# Working through a minibinder interface on a bacterial methyltransferase domain protein

The starting design is a 92-residue helical minibinder that rests mainly through helices 3 and 4, and the loop between them, on a bacterial methyltransferase type 12 domain-containing protein.

Target sequence: MSAETAHREEVGGLWDAVGELQLSFLRVHGLTPGMKLLDMGCGSLRGGVRFVAFLDPDHYFGIDSNPALLDAGYDVEIAARGLQPRLPRANLLQDDTFAARRFGVTFDMAVAVSLFSHLPWNSIRRCLAEVALVLPPGASFFASYFESPAEPPAATTWIQEPGGITTWIDRDPFHYRPADLAACAGGLPWRFERIGDWGHPRAQRMARFVRLAD

Starting design: GEEEEEEEEERVEEILRGVDPARLRRIEELYREVEREAASGDDAALERAYAAFVRELMALSRLLARRGEEVLLFQLFTYWFRLMRRKAEEEQ

Predicted structure:
Amino acid sequence: MSAETAHREEVGGLWDAVGELQLSFLRVHGLTPGMKLLDMGCGSLRGGVRFVAFLDPDHYFGIDSNPALLDAGYDVEIAARGLQPRLPRANLLQDDTFAARRFGVTFDMAVAVSLFSHLPWNSIRRCLAEVALVLPPGASFFASYFESPAEPPAATTWIQEPGGITTWIDRDPFHYRPADLAACAGGLPWRFERIGDWGHPRAQRMARFVRLAD
Amino acid sequence: GEEEEEEEEERVEEILRGVDPARLRRIEELYREVEREAASGDDAALERAYAAFVRELMALSRLLARRGEEVLLFQLFTYWFRLMRRKAEEEQ
């Protein structure tokens, strides 16, 4: 066991489990190998290595603002699995404006796991606007988030269970009510659906945004 | 929708009737360990319990696939989540 992977073996059970959960979730919701997938906020490719193995070659695309995470995902995780022939490096884009249109590709599905918990409301709205440009009507964008109680007024702070993480209305890590996410989609070609619990170990909830006709 | 989810749960339940009951009991025990550790505040213990539970579900999914039954990890998650909630309600 190399030093580069020893950390994953001790904590990597969770890393692997959450990665497998993401793939299984999307497959239940219609992901097939022939589809093109946009992974917004892909990080070091925890889900990405599984998506790359499942999807046809050149069908996985990832965006993250952190180039060190992208390099780790590609140079360590993809390489360790021999998956480079399936993933062109150009399909991993460093960008902090959600500009998936830069790929020049239309996607069949999009996902953002543990991204919205780092984004203020206006950034989520920009993300939704950008993803709408690259998904056709009927396609789904799935996004996980920390959920706060639905009743007004919106909680300033909330203690998430399990794990006891404090989340905030106005700073990272953010929480949102389902109504807040629905409002984020207002005036954009999206229909918000709350999926809810999807088995995340910290109980982040899942949202589905269904692309509407323009 | 909910109707499709109920139909899928029934399909999974039927398939699981052919699985060794000892394995199903072990998965249930692992689910309960996840619940205990989620309440404990010990993050490392929770992570280990969650990984063990998922590992068993993945092993079950692979076993079922070898028998020609496709049941994905998320479907097994959903099955146990619903089963264990029903059991908790009955114990009240």
């Amino acid at each position: 066991m190399s030093a580069e992977t020893a950390h994953r073996e001790e904590v990597g059970g969770l890393w692997d489990a959450v990665g497998e959960l993401q793939l299984s979730f999307l497959r239940v919701h219609g992901l097939t190998p022939g589809m093109k997938l946009l992974d917004m906020g892909c990080g070091s490719l925890r889900g990405g290595v599984r998506f790359v193995a499942f999807l046809d070659p050149d069908h996985y695309f990832g965006i993250d603002s952190n180039p060190a995470l992208l390099d780790a995902g590609y140079d360590v995780e993809i390489a360790a699995r021999g998956l480079q022939p399936r993933l062109p490096r150009a399909n991993l884009l460093q960008d902090d404006t959600f500009a998936a249109r830069r790929f020049g590709v239309t996607f069949d599905m999009a996902v953002a796991v543990s991204l919205f918990s780092h984004l203020p409301w206006n950034s989520i709205r920009r993300c939704l606007a950008e993803v709408a440009l690259v998904l056709p009507p009927g396609a789904s964008f799935f996004a996980s988030y920390f959920e706060s109680p639905a009743e007004p007024p919106a909680a300033t702070t909330w203690i998430q269970e399990p794990g006891g993480i404090t989340t905030w209305i106005d700073r990272d890590p953010f929480h949102y009510r389902p109504a807040d996410l629905a409002a984020c989609a207002g005036g954009l070609p999206w229909r918000f659906e709350r999926i809810g619990d999807w088995g995340h170990p910290r109980a982040q909830r899942m949202a589905r945004f269904v692309r509407l006709a323009d | 929708g909910e109707e499709e989810e109920e139909e899928e749960e029934e399909r999974v339940e039927e398939i699981l009737r052919g699985v060794d009951p000892a394995r199903l009991r072990r998965i249930e025990e692992l689910y309960r360990e996840v619940e205990r550790e989620a309440a404990s505040g010990d993050d490392a213990a929770l992570e280990r319990a969650y990984a063990a539970f998922v590992r068993e579900l993945m092993a079950l999914s692979r076993l079922l696939a070898r028998r020609g039954e496709e049941v994905l990890l998320f479907q097994l998650f959903t099955y146990w989540f619903r089963l264990m909630r029903r059991k908790a309600e009955e114990e009240q």

Binder helix 3 lies across target Leu14, Ala17 and Glu20 and reaches the target loop holding Gly199, Pro201 and Arg202. The binder's connecting loop meets target Arg27, while helix 4 settles around target Ser24, Phe25, Val28 and Trp198. All structures and effects on binding here are computed, not measured. Each design makes one substitution in the template, meaning the best design so far.

## The connecting loop and its flanking helices

Problem: What does L72Y do in the binder's connecting loop?

Solution: It is predicted to impair binding. Leu72 rests against target Arg27, and the bulkier tyrosine may fit poorly there, but the design has no reliable pose to confirm this.

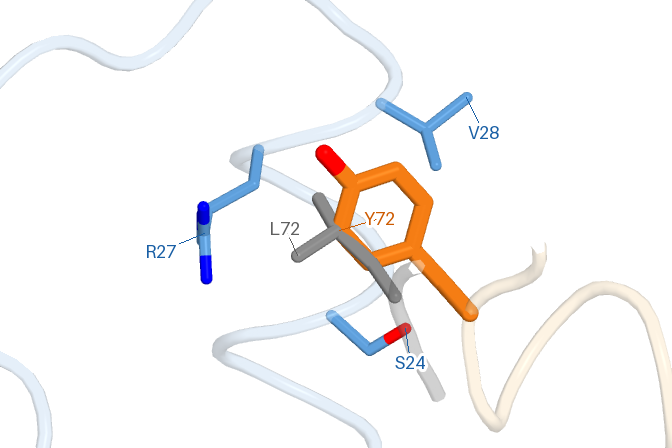
L72Y near target Ser24, Arg27 and Val28, with the old side chain gray, the new one orange and target residues blue. In every panel, a dashed line is a polar contact in that particular model; the discussion ignores those that don't recur across predictions.

Problem: How does V54W on helix 3 fare?

Solution: Predicted affinity decreases. Val54 sits against target Ala17, and with tryptophan the binder's placement becomes uncertain. This template may not readily accommodate the large ring.

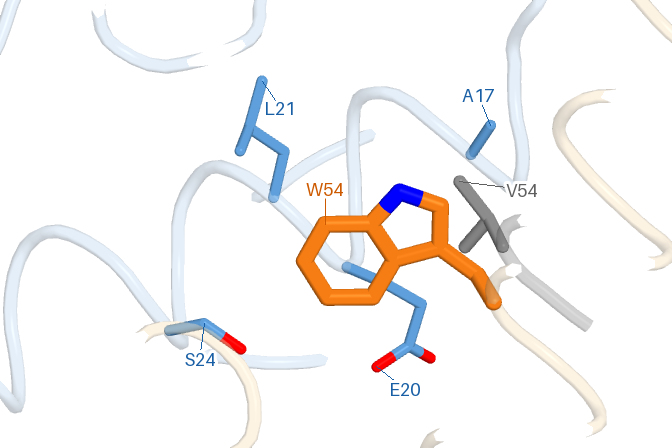
V54W with target Ala17, Glu20, Leu21 and Ser24.

Problem: What follows from L72Q, which makes the loop more polar?

Solution: The design is predicted to bind more weakly. No dependable pose emerges, but glutamine plausibly makes a poorer partner than leucine for the hydrocarbon stem of target Arg27.

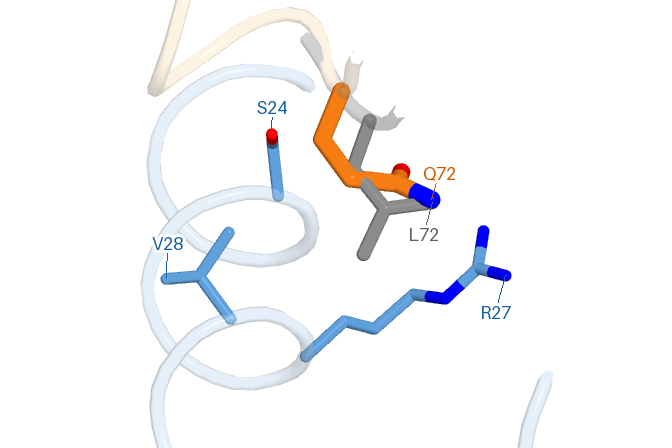
L72Q beside target Ser24, Arg27 and Val28.

Problem: What is the effect of F74Y, which adds a hydroxyl on helix 4?

Solution: Predicted affinity is about unchanged, and the template keeps Phe74. Both rings contact target Ser24, Phe25, Val28 and Trp198, and the binder's backbone hydrogen bond to Ser24 persists. The hydroxyl seems tolerated without adding anything.

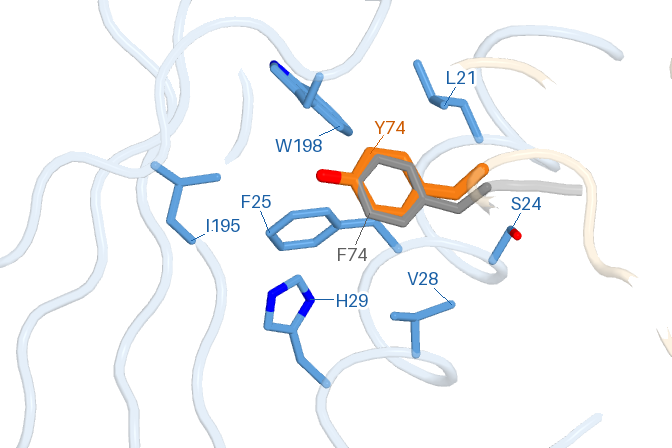
F74Y among target Ser24, Phe25, Val28 and Trp198.

Problem: How does the interface respond to L73Y, at the start of helix 4?

Solution: The modelled interface deteriorates. Leu73 leans on target Glu20 and hydrogen-bonds through its backbone to target Ser24. The tyrosine design cannot be placed with confidence, perhaps because the ring crowds this close approach.

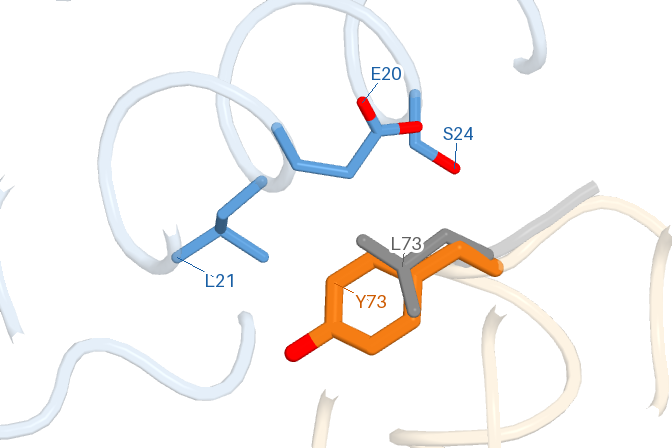
L73Y with target Glu20, Leu21 and Ser24.

## The aromatic contacts of helices 3 and 4

Problem: What happens when Y50F removes a hydroxyl from helix 3?

Solution: The substitution is computed to be unfavorable. Tyr50 touches target Leu14, Ala17 and Pro201 and hydrogen-bonds to the backbone of target Gly199. Phenylalanine's side chain cannot make that bond, which may be why the pose becomes uncertain.

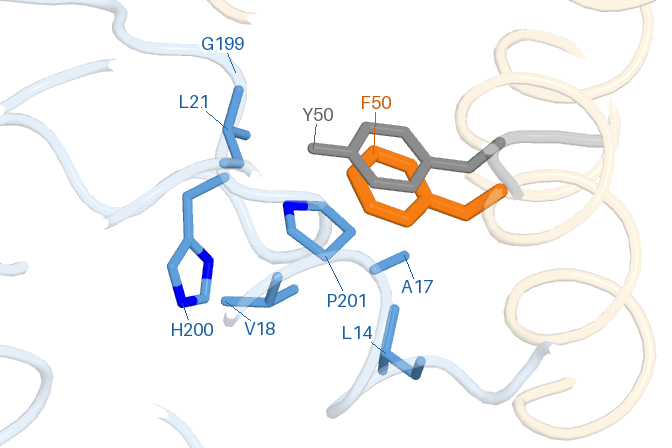
Y50F amid target Leu14, Ala17, Gly199 and Pro201.

Problem: How does the aliphatic alternative, Y50L, compare with the template?

Solution: It is predicted to bind more weakly. Its contacts cannot be read reliably, but leucine lacks tyrosine's reach and hydroxyl, suggesting that hydrophobicity alone is insufficient here.

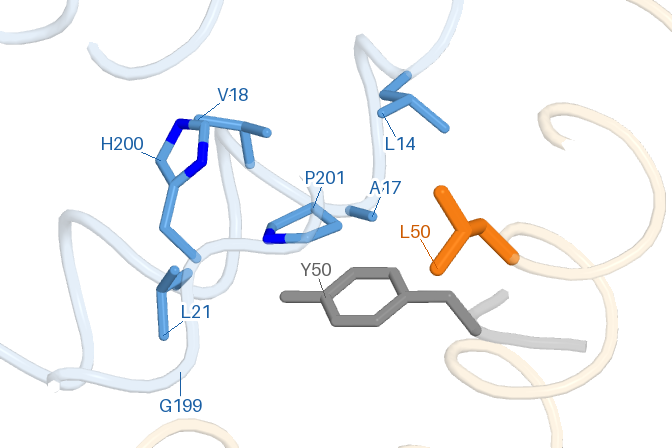
Y50L amid target Leu14, Ala17, Gly199 and Pro201.

Problem: What comes of trading a ring for a branched chain with F74I?

Solution: Predicted affinity decreases. Phe74 lies against the aromatic target residues Phe25 and Trp198. The shorter isoleucine probably fills that space less well, although the model offers no firm pose.

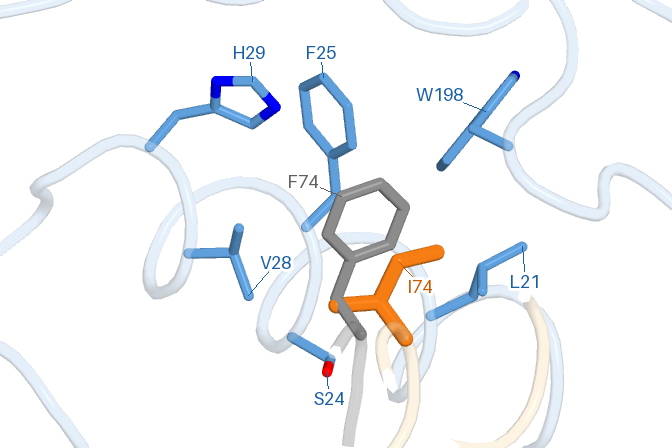
F74I facing target Phe25, Val28 and Trp198.

Problem: What does a larger ring, F74W, do at the same position?

Solution: It is predicted to impair binding, and the binder's position is left unresolved. Taken with the tyrosine and isoleucine designs, this suggests that the site around target Phe25 and Trp198 suits a single six-membered ring.

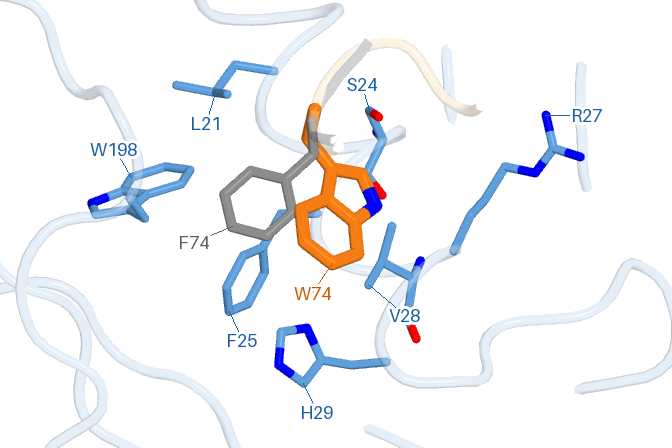
F74W, overlaid on the template's pose, near target Phe25, Val28 and Trp198.

## The junction of the loop and helix 4

Problem: How does L73T, which brings in a small polar side chain, fare?

Solution: It is predicted to improve binding, and this design becomes the template. Thr73 keeps the packing against target Glu20 and the backbone hydrogen bond to target Ser24, while adding a hydrogen bond to Glu20. A compact hydroxyl-bearing residue probably suits this acidic neighbor better than leucine or the long tyrosine. Elsewhere, binder Tyr50 gains contact with target Leu21.

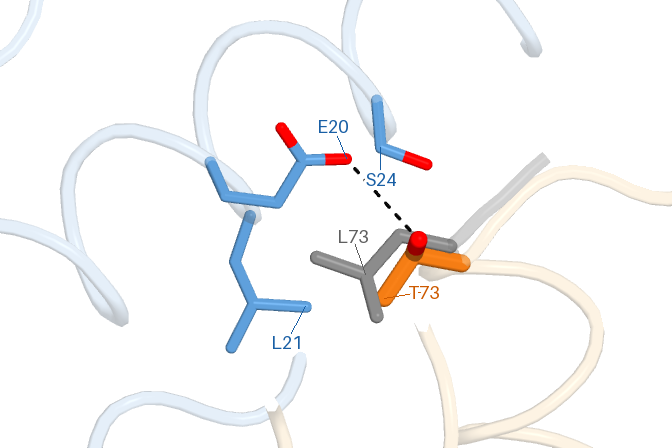
L73T with target Glu20, Leu21 and Ser24.

Problem: With Thr73 in place, what does L72Q do?

Solution: Predicted affinity decreases sharply. Leu72 now lies against both target Arg27 and Val28, whereas the glutamine design has no trustworthy pose. A polar amide appears to be a poor replacement for this nonpolar packing.

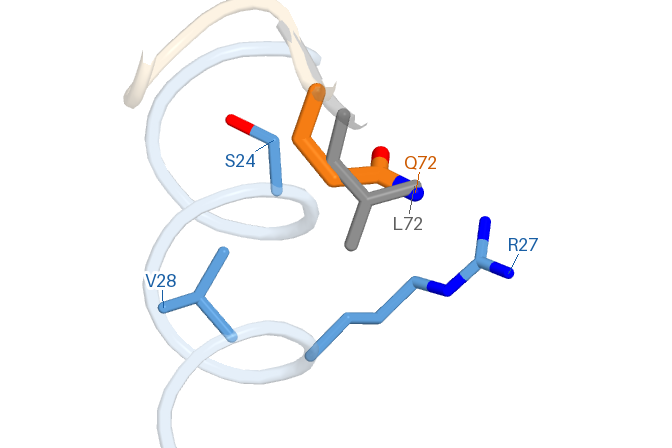
L72Q near target Ser24, Arg27 and Val28.

Problem: What about L72V, which is nonpolar but shorter?

Solution: The modelled interface deteriorates. Val72 touches target Ser24 in place of Arg27 and Val28. The position seems to need leucine's length and shape as well as its hydrophobicity.

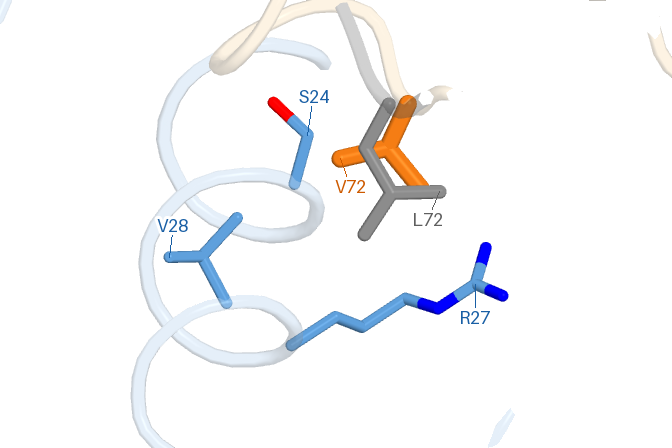
L72V near target Ser24, Arg27 and Val28.

Problem: Farther along helix 4, what is the effect of F77N?

Solution: It is computed to be strongly unfavorable. Phe77 lies over target Gly199, whose lack of a side chain lets a ring approach the backbone. The small, polar asparagine presumably cannot cover that surface, and no convincing pose is found.

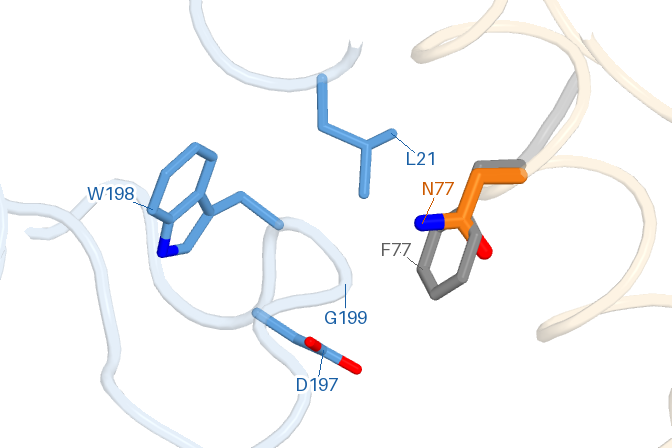
F77N opposite target Leu21, Asp197, Trp198 and Gly199.

Problem: What happens when E70L removes a charge from the connecting loop?

Solution: The design is predicted to bind more weakly. Glu70 forms a salt bridge with target Arg27, while Leu70 makes no lasting contact with the target. Losing the charge pair is the likely cost.

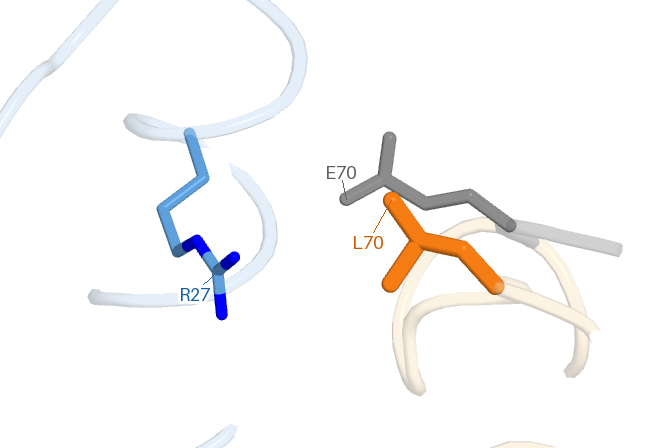
E70L beside target Arg27.

## Along the faces of helices 3 and 4

Problem: How does Y50L behave in the Thr73 template?

Solution: The modelled interface deteriorates greatly. Here Tyr50 contacts target Leu14, Ala17, Leu21, Gly199 and Pro201 and hydrogen-bonds to the Gly199 backbone. Leucine leaves the pose in doubt, probably because it cannot span the target's helix and loop in this way.

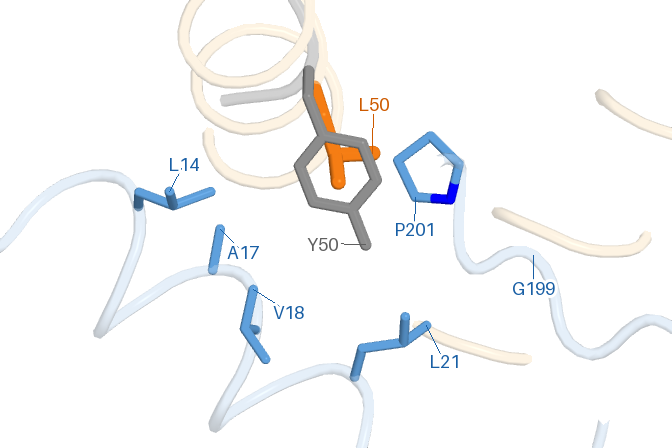
Y50L with target Leu14, Ala17, Leu21, Gly199 and Pro201.

Problem: What does V54T, which swaps a methyl for a hydroxyl, do?

Solution: It is predicted to impair binding severely. Val54 meets target Ala17 and Leu21, and the threonine design has no well-defined placement. Since the two side chains are similar in size, polarity against this nonpolar patch is a plausible cause.

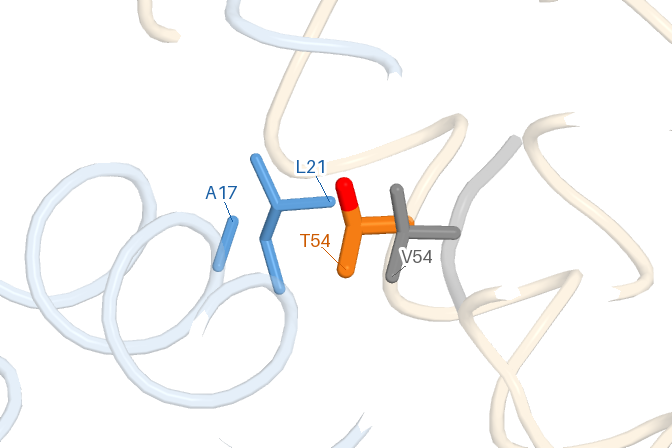
V54T facing target Ala17 and Leu21.

Problem: How does T78R, a long cationic side chain on helix 4, affect the design?

Solution: Predicted affinity increases greatly, and Arg78 joins Thr73 in the template. Thr78 has no persistent target contact, and Arg78 only grazes target Val28. The contacts do not explain so large a gain.

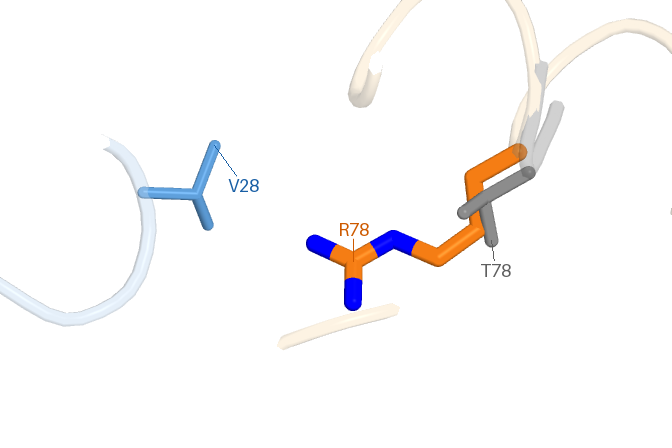
T78R near target Val28.

Problem: With Thr73 and Arg78 present, how does V54W fare?

Solution: The design is predicted to bind more tightly, and Trp54 is kept. It retains valine's contacts with target Ala17 and Leu21 and extends to target Glu20, while binder Phe74 gains contact with Leu21. The broad ring probably covers more of the target helix. The same substitution is computed to be unfavorable in the starting design, so its value appears to depend on Thr73, Arg78 or both.

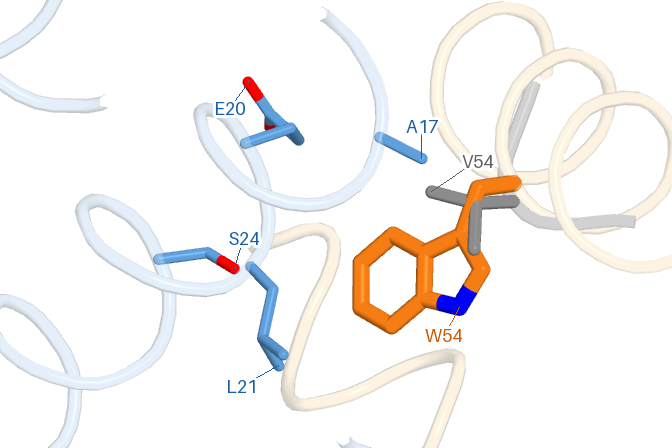
V54W against target Ala17, Glu20, Leu21 and Ser24.

## The interface as a whole

The best design carries V54W, L73T and T78R. It has a confidently modelled interface and is predicted to bind far more tightly than the starting design.

Final design: GEEEEEEEEERVEEILRGVDPARLRRIEELYREVEREAASGDDAALERAYAAFWRELMALSRLLARRGEEVLTFQLFRYWFRLMRRKAEEEQ

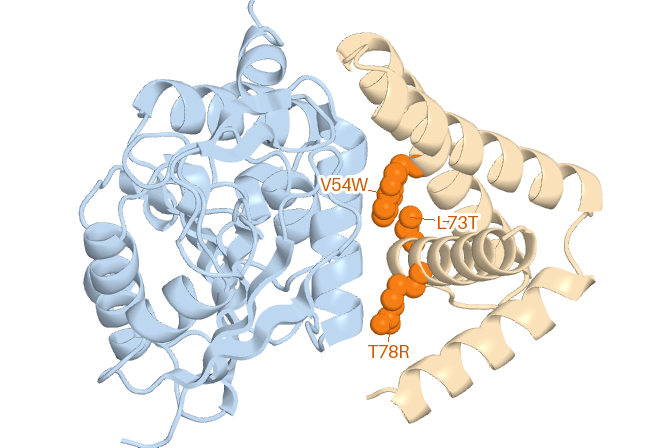
The final complex, with the target pale blue, the binder pale orange and the side chains changed by V54W, L73T and T78R as orange spheres.

The predictions favor a binder built around aromatic side chains: tyrosine at 50 to reach the backbone of target Gly199, phenylalanine or tyrosine at 74 against target Phe25 and Trp198, and phenylalanine at 77 over Gly199. Around these, they favor binder Glu70 paired with target Arg27, binder Leu72 against target Arg27 and Val28, and a small hydrogen-bonding threonine at 73 beside target Glu20. Arginine is strongly preferred to threonine at 78, for unclear reasons. Position 54 does best with a hydrophobic residue, with tryptophan outperforming valine only in the template carrying Thr73 and Arg78.

The predictions argue against small or amide-bearing polar replacements at binder positions 54, 72 and 77, against losing the hydroxyl at 50 or the charge at 70, and against apparent mismatches of shape: tyrosine or valine at 72, tyrosine at 73, and isoleucine or tryptophan at 74.